# Reshaping a nanobody against a SnoaL-like domain protein

The surface this nanobody covered, on a SnoaL-like domain protein from Shimia, was made of a helix rich in aromatic side chains, some neighbouring loop residues and a largely hydrophobic stretch of β-sheet bearing a lysine.

Target sequence: MLSSMTAFFAAWSETDAAKRADALESTMAETFSYCDPNAAESIGDLETLNSYIGLFIQYAPGATAAVVNCSATQGHHRVTVAFRMADGSEKLGQYFVELDAEGRVTRMVGFAGLGEPE

Starting nanobody: QVQLQESGGGLVQAGGSLRLSCAASGRTSRIVVVGWFRQAPGKEREFVAAIDLRMDIPYDADSVKGRFAISRDNAKNTVYLQMNSLKPEDTAVYYCAAALELVDAVDPGKYDYWGQGTQVTVSS

Predicted starting complex, target first:
Amino acid sequence: MLSSMTAFFAAWSETDAAKRADALESTMAETFSYCDPNAAESIGDLETLNSYIGLFIQYAPGATAAVVNCSATQGHHRVTVAFRMADGSEKLGQYFVELDAEGRVTRMVGFAGLGEPE
Amino acid sequence: QVQLQESGGGLVQAGGSLRLSCAASGRTSRIVVVGWFRQAPGKEREFVAAIDLRMDIPYDADSVKGRFAISRDNAKNTVYLQMNSLKPEDTAVYYCAAALELVDAVDPGKYDYWGQGTQVTVSS
């Protein structure tokens, strides 16, 4: 599980689109769904996902995304991610993640922040 | 629906500064990207700067990098373009635009809503 998420989030700082595509192909299941607050619709194909990540990199060159916590309930994973900008600022998010039997991602749903009580 | 209104344009001498404002109204919580474009007479609309409102990530065109800065005020649903060290070449109508998803910032065809524009004139 952590190796898939480490590889996935390493792609968010990979500026070479072909290298990024290869990483995503090895990480994502053949059939998958990805969504987060910045996308209007779910993303279900590698080309669209690769282009989407490329937009983030265009906005935030030098930023990194790293897994900083992970927990699971019966094979359903909560992954906490730190997006560290080139200027040193940091944004936290969480992802709900489902994997297939080979450890490839079948579903990712991203949320901004940590869901702090109001 | 989203409505955008630019303000802050005007006449300024070369080397001077202006701050443009883009005030958003309507269903503003759905806005993901705000961009600034400019159009000089006889030229195509040119990308100036954009900001990802979810991550607060600004992105500037090379032609204005170091001189212009995009920022936002969440309390007022307003995005600003601070323009410093202005040159006669910066003379144009400046437009703000909004997109409801992360988009290629430099492509005006990706933006869903546009303001009416504000004139900036830089005299030598």
């Amino acid at each position: 599980m952590l190796s898939s998420m480490t590889a996935f989030f390493a792609a968010w700082s990979e500026t070479d689109a072909a290298k990024r595509a290869d990483a995503l192909e090895s990480t994502m299941a053949e059939t998958f769904s990805y969504c987060d607050p910045n996308a209007a619709e779910s993303i279900g194909d590698l080309e669209t996902l690769n282009s989407y990540i490329g937009l983030f990199i265009q906005y935030a060159p030098g930023a990194t995304a790293a897994v900083v916590n992970c927990s699971a309930t019966q094979g359903h994973h909560r992954v906490t991610v730190a997006f560290r900008m080139a200027d040193g600022s940091e944004k936290l998010g969480q992802y709900f993640v489902e994997l297939d039997a080979e450890g490839r991602v079948t579903r990712m749903v991203g949320f901004a922040g940590l869901g702090e009580p109001e | 629906q989203v409505q955008l209104q630019e303000s802050g344009g005007g006449l300024v001498q070369a080397g001077g500064s202006l701050r443009l404002s883009c005030a958003a109204s309507g269903r503003t919580s759905r806005i993901v990207v705000v961009g600034w474009f400019r159009q000089a007479p006889g030229k195509e609309r040119e990308f100036v700067a954009a900001i990802d409102l979810r991550m607060d990530i600004p992105y500037d065109a090379d032609s204005v990098k170091g001189r212009f800065a995009i920022s936002r005020d969440n309390a007022k649903n307003t995005v600003y373009l601070q323009m410093n060290s202005l040159k006669p070449e910066d003379t144009a109508v400046y437009y703000c635009a909004a997109a409801l998803e992360l988009v290629d910032a430099v492509d005006p065809g990706k933006y869903d809503y546009w303001g009416q524009g504000t004139q900036v004139t830089v005299s030598s």

Every structure here was predicted, and every effect on binding was a computational judgement of the modelled interface, not a measurement. Residues are numbered sequentially along each chain, without an antibody scheme.

The target's helix presented Y52, L55, F56, Q58 and Y59, its loops P37, N38, A40 and A60, and its strands F83, M85, K91, L92 and A112. In each round a script made changes to the best design so far, called the reference.

## Round 1: V33→I

Binder V33, in CDR1, rested against target Y59. Isoleucine was predicted to weaken binding, and the nanobody could no longer be placed reliably. There may have been no room for an extra carbon beside the ring.

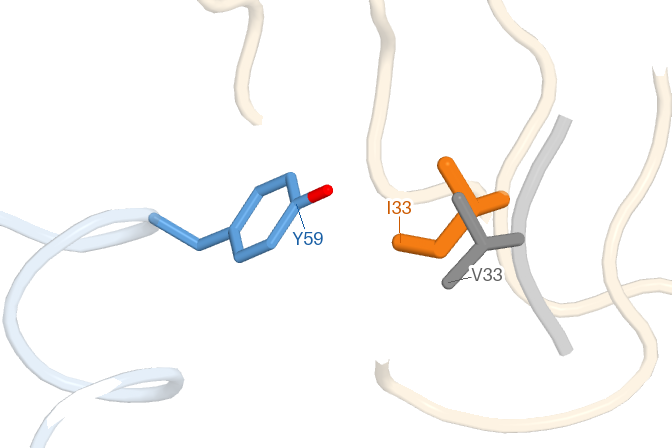
Binder V33→I beside target Y59, with the old side chain in gray, the new one in orange and the target in blue. The close-ups each come from a single predicted structure, whose polar contacts are dashed; the text follows the consensus of the predictions, so the two can differ.

## Round 2: L102→F and D104→I

In CDR3, binder L102 sat among target Y52, L55 and Y59 and made a main-chain hydrogen bond with the backbone of target N38. Binder D104 only grazed target L55 and Q58. Together the changes gave a predicted loss, with no dependable binding geometry. A ring might have crowded the helix, or the lost charge might have mattered, but the effects could not be separated.

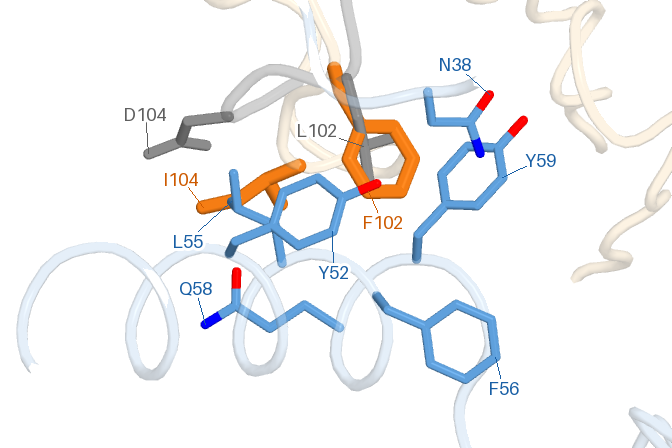
L102→F and D104→I with target N38, Y52, L55, F56, Q58 and Y59.

## Round 3: M55→D and P58→S

In CDR2, binder M55 lay against target F83 and K91, while binder P58 brushed target Y59. The pair was expected to reduce affinity, and the complex became uncertain. Burying a carboxylate beside a phenyl ring is costly, which may have contributed, though the serine was not tested alone.

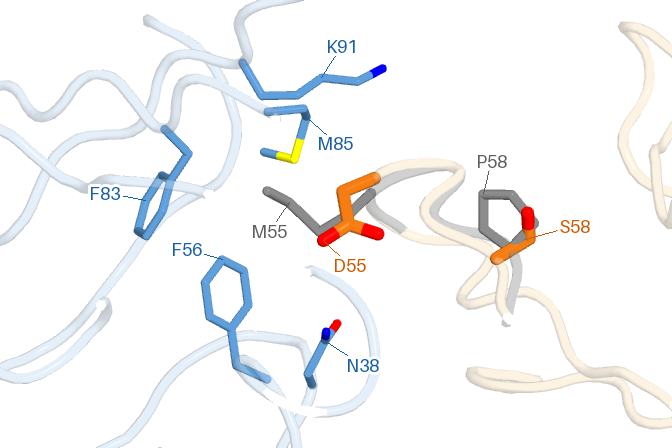
M55→D and P58→S, laid onto the earlier design's pose, with target N38, F56, F83, M85 and K91.

## Round 4: P58→T

Binder P58, at the fringe of target Y59, was next changed by itself. Predicted binding stayed about the same, so the reference kept its proline. Threonine made equally faint contact, which probably explained the indifference.

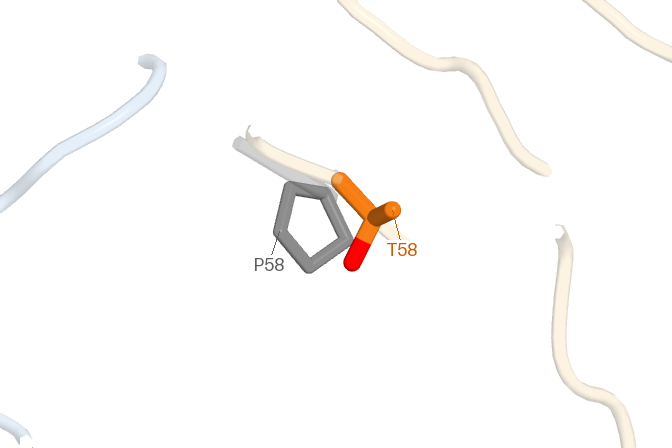
P58→T, with no target residue near enough to be drawn.

## Round 5: A105→G

Binder A105, in CDR3, touched target Y59. With glycine the modelled interaction got weaker, and the nanobody's position was left in doubt. Removing the methyl group probably cost some packing and may have loosened the loop.

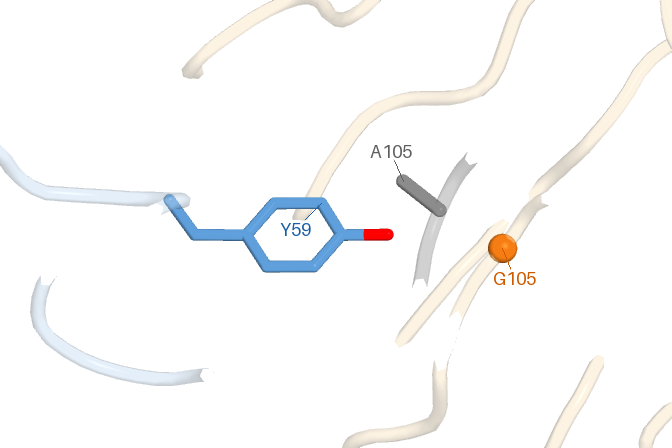
A105→G next to target Y59.

## Round 6: E101→M

Binder E101, also in CDR3, leaned on target A40. Methionine was predicted to diminish binding. No trustworthy complex emerged, so it was only a guess that this loop-facing position preferred a polar side chain.

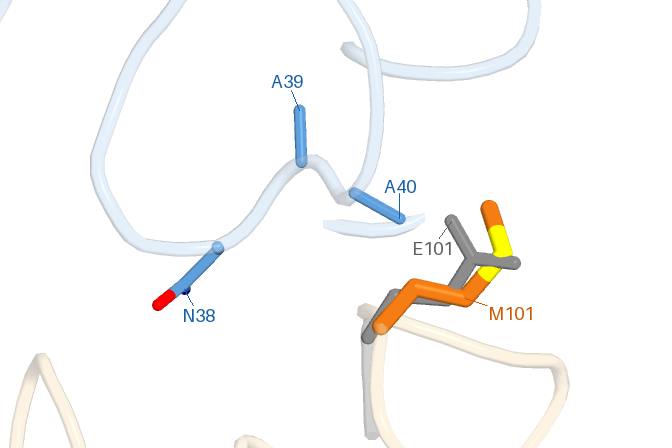
E101→M with target N38, A39 and A40.

## Round 7: E101→D

Aspartate kept the charge of binder E101 but shortened the side chain that met target A40. This too was a predicted loss, again without a reliable placement. Taken with the methionine result, it suggested that both reach and charge mattered.

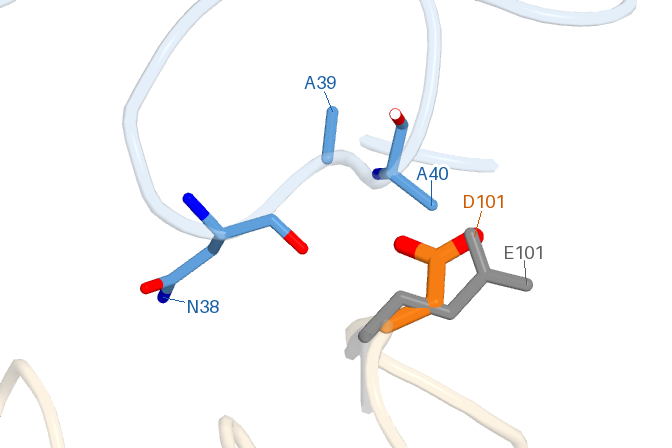
E101→D with target N38, A39 and A40.

## Round 8: V32→K

Binder V32, in CDR1, lay against target N38. Lysine was expected to reduce affinity, and the binding mode became unclear. A long, charged chain was plausibly a poor substitute for a compact one so near the target's loop.

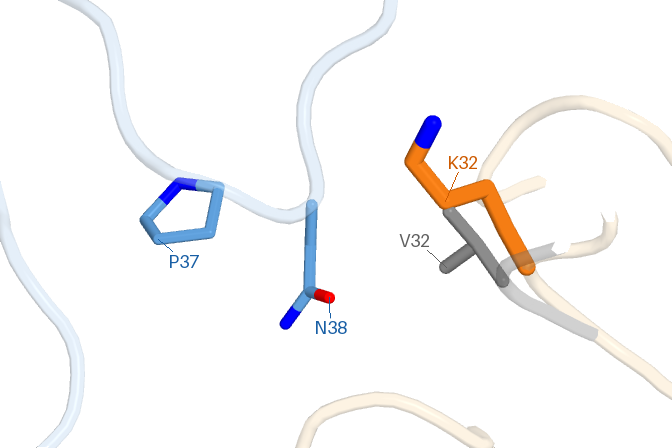
V32→K beside target P37 and N38.

## Round 9: L102→I

This change moved the branch point of binder L102, the residue lodged among target Y52, L55 and Y59. The modelled interaction weakened, and no convincing arrangement remained. Since the side chains are isomers, shape was the likely issue: branching near the main chain could have disturbed the packing or the backbone bond to target N38.

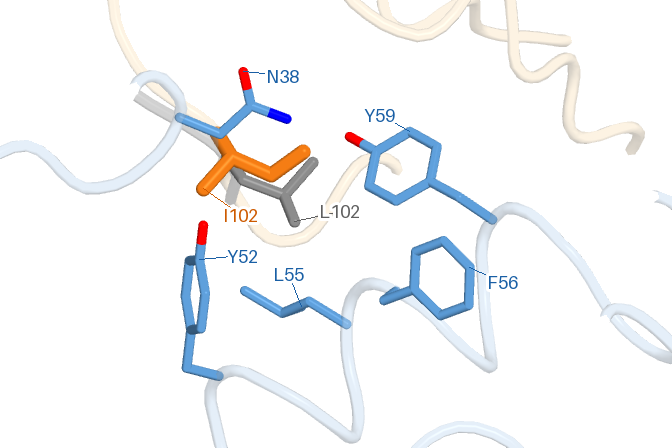
L102→I among target N38, Y52, L55, F56 and Y59.

## Round 10: Y59→L

The binder's own Y59, in CDR2, lay across target Q58 and Y59. Leucine was predicted to strengthen binding, and this design became the reference. It touched the same residues, so the contacts alone did not explain the gain. A smaller hydrophobic group may simply have fitted the helix better.

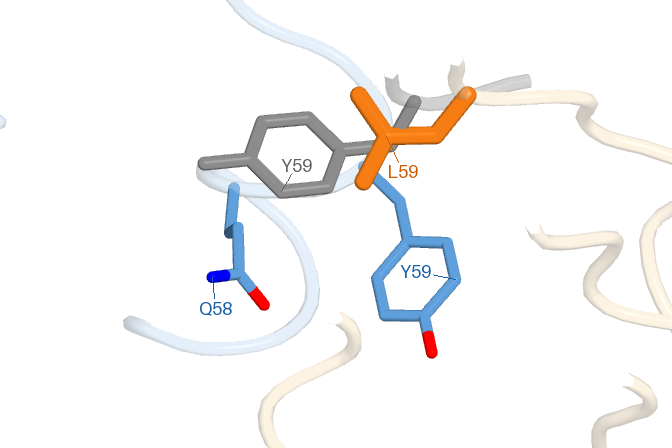
Binder Y59→L against target Q58 and Y59.

## Round 11: P58→T alongside L59

Binder P58, which still only skimmed target Y59, was again changed to threonine, now with leucine next door. This time the result was a predicted gain, and T58 was carried forward. The threonine hardly reached the target, but binder R54 gained a hydrogen bond to the backbone of target P37. Replacing proline may have let CDR2 settle differently, in a way that helped only once its neighbour was leucine.

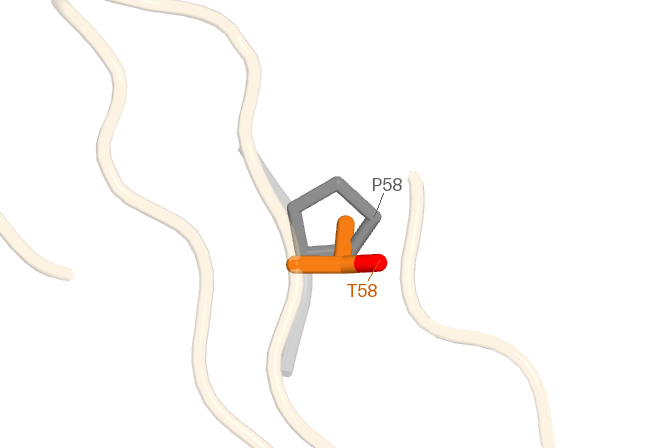
P58→T, with no target residue within drawing distance.

## Round 12: D104→S

In the current reference, binder D104 formed a hydrogen bond with target Q58. Serine was predicted to weaken binding, even though it preserved that bond. The differences appeared in CDR2, where binder M55 lost its packing and backbone hydrogen bond with target K91, and binder D56 picked up a backbone hydrogen bond to that lysine. The aspartate may therefore have influenced how the whole nanobody sat.

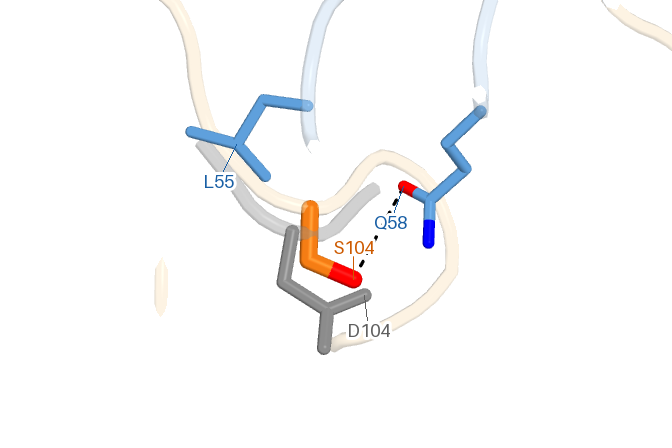
D104→S near target L55 and Q58.

## Round 13: R54→Y

Binder R54 lay along target P37 and N38, hydrogen-bonded to the proline's backbone. Tyrosine left expected affinity essentially unchanged, and the reference stood. The ring retained only the packing against target P37, and binder A105 lost a backbone hydrogen bond to target Q58. Favorable contact between an aromatic ring and proline perhaps offset those losses.

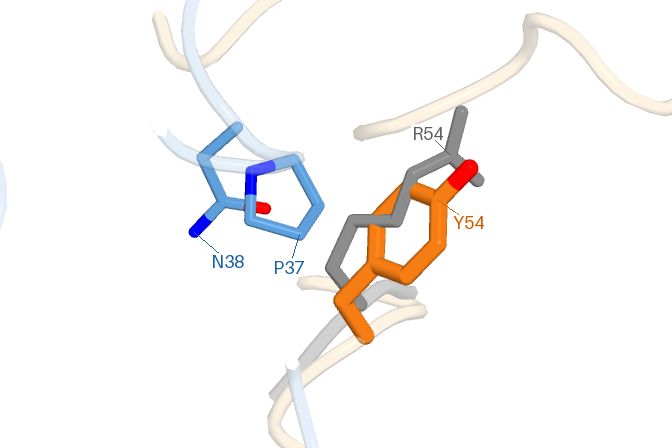
R54→Y beside target P37 and N38.

## Round 14: L59→T

Binder L59 by now rested mainly on target Q58. Threonine was predicted to diminish binding. It touched target Y59 instead, and binder I57 reached target F56, but binder R54 lost its hydrogen bond to target P37. With leucine ahead of both tyrosine and threonine, the position seemed to suit a medium-sized, nonpolar side chain.

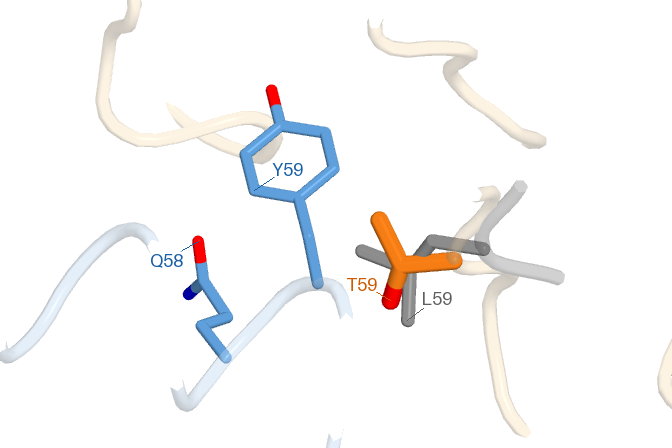
Binder L59→T with target Q58 and Y59.

## Round 15: D104→W

Tryptophan replaced binder D104, the hydrogen-bond partner of target Q58. The predicted loss was large, and the nanobody had no well-defined place on the target. The indole was probably too bulky for this edge of the helix. Since serine had also fallen short, the carboxylate itself may have been useful.

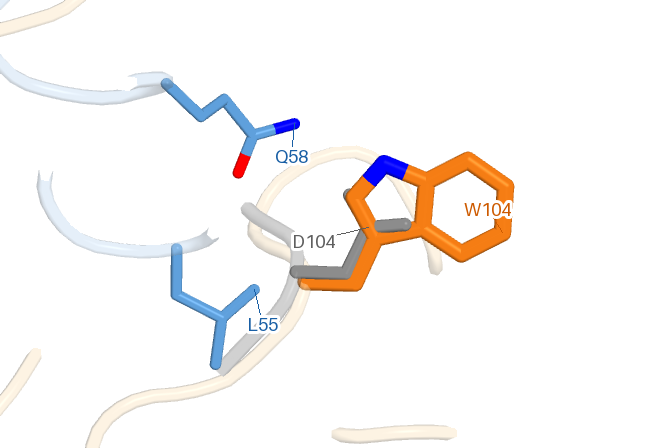
D104→W, laid onto the earlier design's pose, near target L55 and Q58.

## Round 16: D52→L

Binder D52, in CDR2, made a hydrogen bond to target N38 and touched target Y59. Leucine was expected to enhance affinity and joined the reference. It gave up the hydrogen bond but stayed against the tyrosine. Binder L102 gained contact with target F56, while binder R54 drew away from target N38. The aspartate's bond may never have repaid the cost of stripping water from a charge beside an aromatic ring.

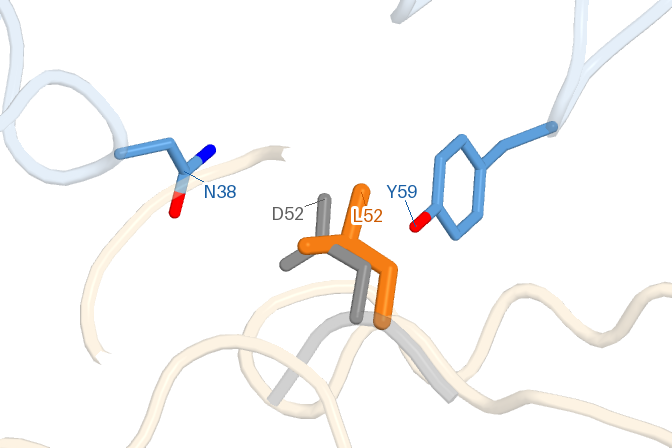
D52→L with target N38 and Y59.

## Round 17: M55→F and I57→V

Binder M55 contacted target F56, F83 and K91, with a backbone hydrogen bond to the lysine, and binder I57 met target Y59, A60 and M85. The changes together were predicted to boost binding, and both were kept. Phenylalanine lacked that hydrogen bond but extended methionine's packing to target M85, while valine held isoleucine's contacts. Binder D56 formed a salt bridge with target K91, and binder R54 shifted its packing from target P37 to A112. The ring may have filled the hydrophobic patch as the smaller valine made room, but neither change was tested alone.

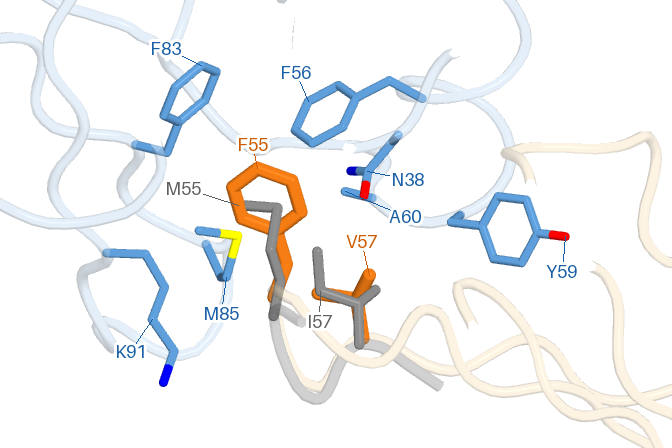
M55→F and I57→V with target N38, F56, Y59, A60, F83, M85 and K91.

## The design with D52→L, M55→F, I57→V, P58→T and Y59→L

The best design overall carried these five changes, all in CDR2. It was predicted to bind far more strongly than the starting nanobody, and its interface was modelled with confidence.

Final sequence: QVQLQESGGGLVQAGGSLRLSCAASGRTSRIVVVGWFRQAPGKEREFVAAILLRFDVTLDADSVKGRFAISRDNAKNTVYLQMNSLKPEDTAVYYCAAALELVDAVDPGKYDYWGQGTQVTVSS

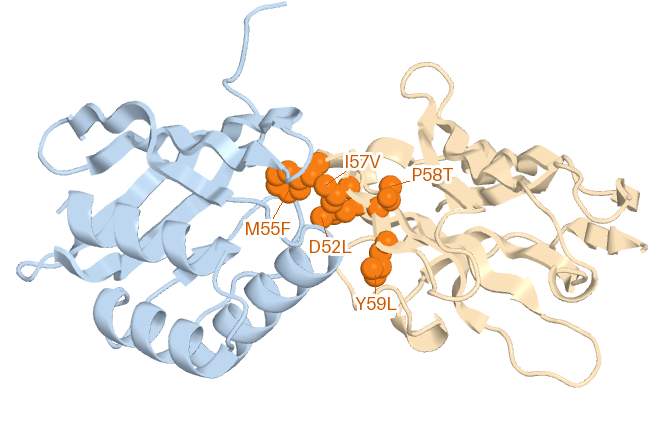
The whole final complex, with the target in pale blue, the binder in pale orange and the side chains that differ from the start as orange spheres.

## What this target wants from a binder

The predictions favored a snug, aliphatic collar around target Y59, supplied by binder V33, L52, V57, L102 and A105, with a backbone hydrogen bond from binder V103. Leucine at binder 102 spanned the target's aromatic helix while its main chain paired with target N38. Leucine was also preferred at binder 52, even at the price of a hydrogen bond, and at binder 59, against target Q58. Threonine at binder 58 helped only with that neighbouring leucine present.

Toward the sheet, the models favored binder F55, paired with V57, over target F56, F83 and M85. Acidic residues completed the interface: binder D56 at target K91, binder D104 at target Q58 and binder E101 beside target A40. Binder R54 ended up hydrogen-bonded to the backbone of target L92, though its position had earlier tolerated tyrosine.

The predictions argued against lysine at binder 32, isoleucine at 33 or 102, glycine at 105, threonine at 59, and replacing the acids at 101 or 104, above all with tryptophan at 104. Every change tried in CDR1 or CDR3 was a predicted loss, so the favored course was to preserve those loops and refine the hydrophobic fit of CDR2.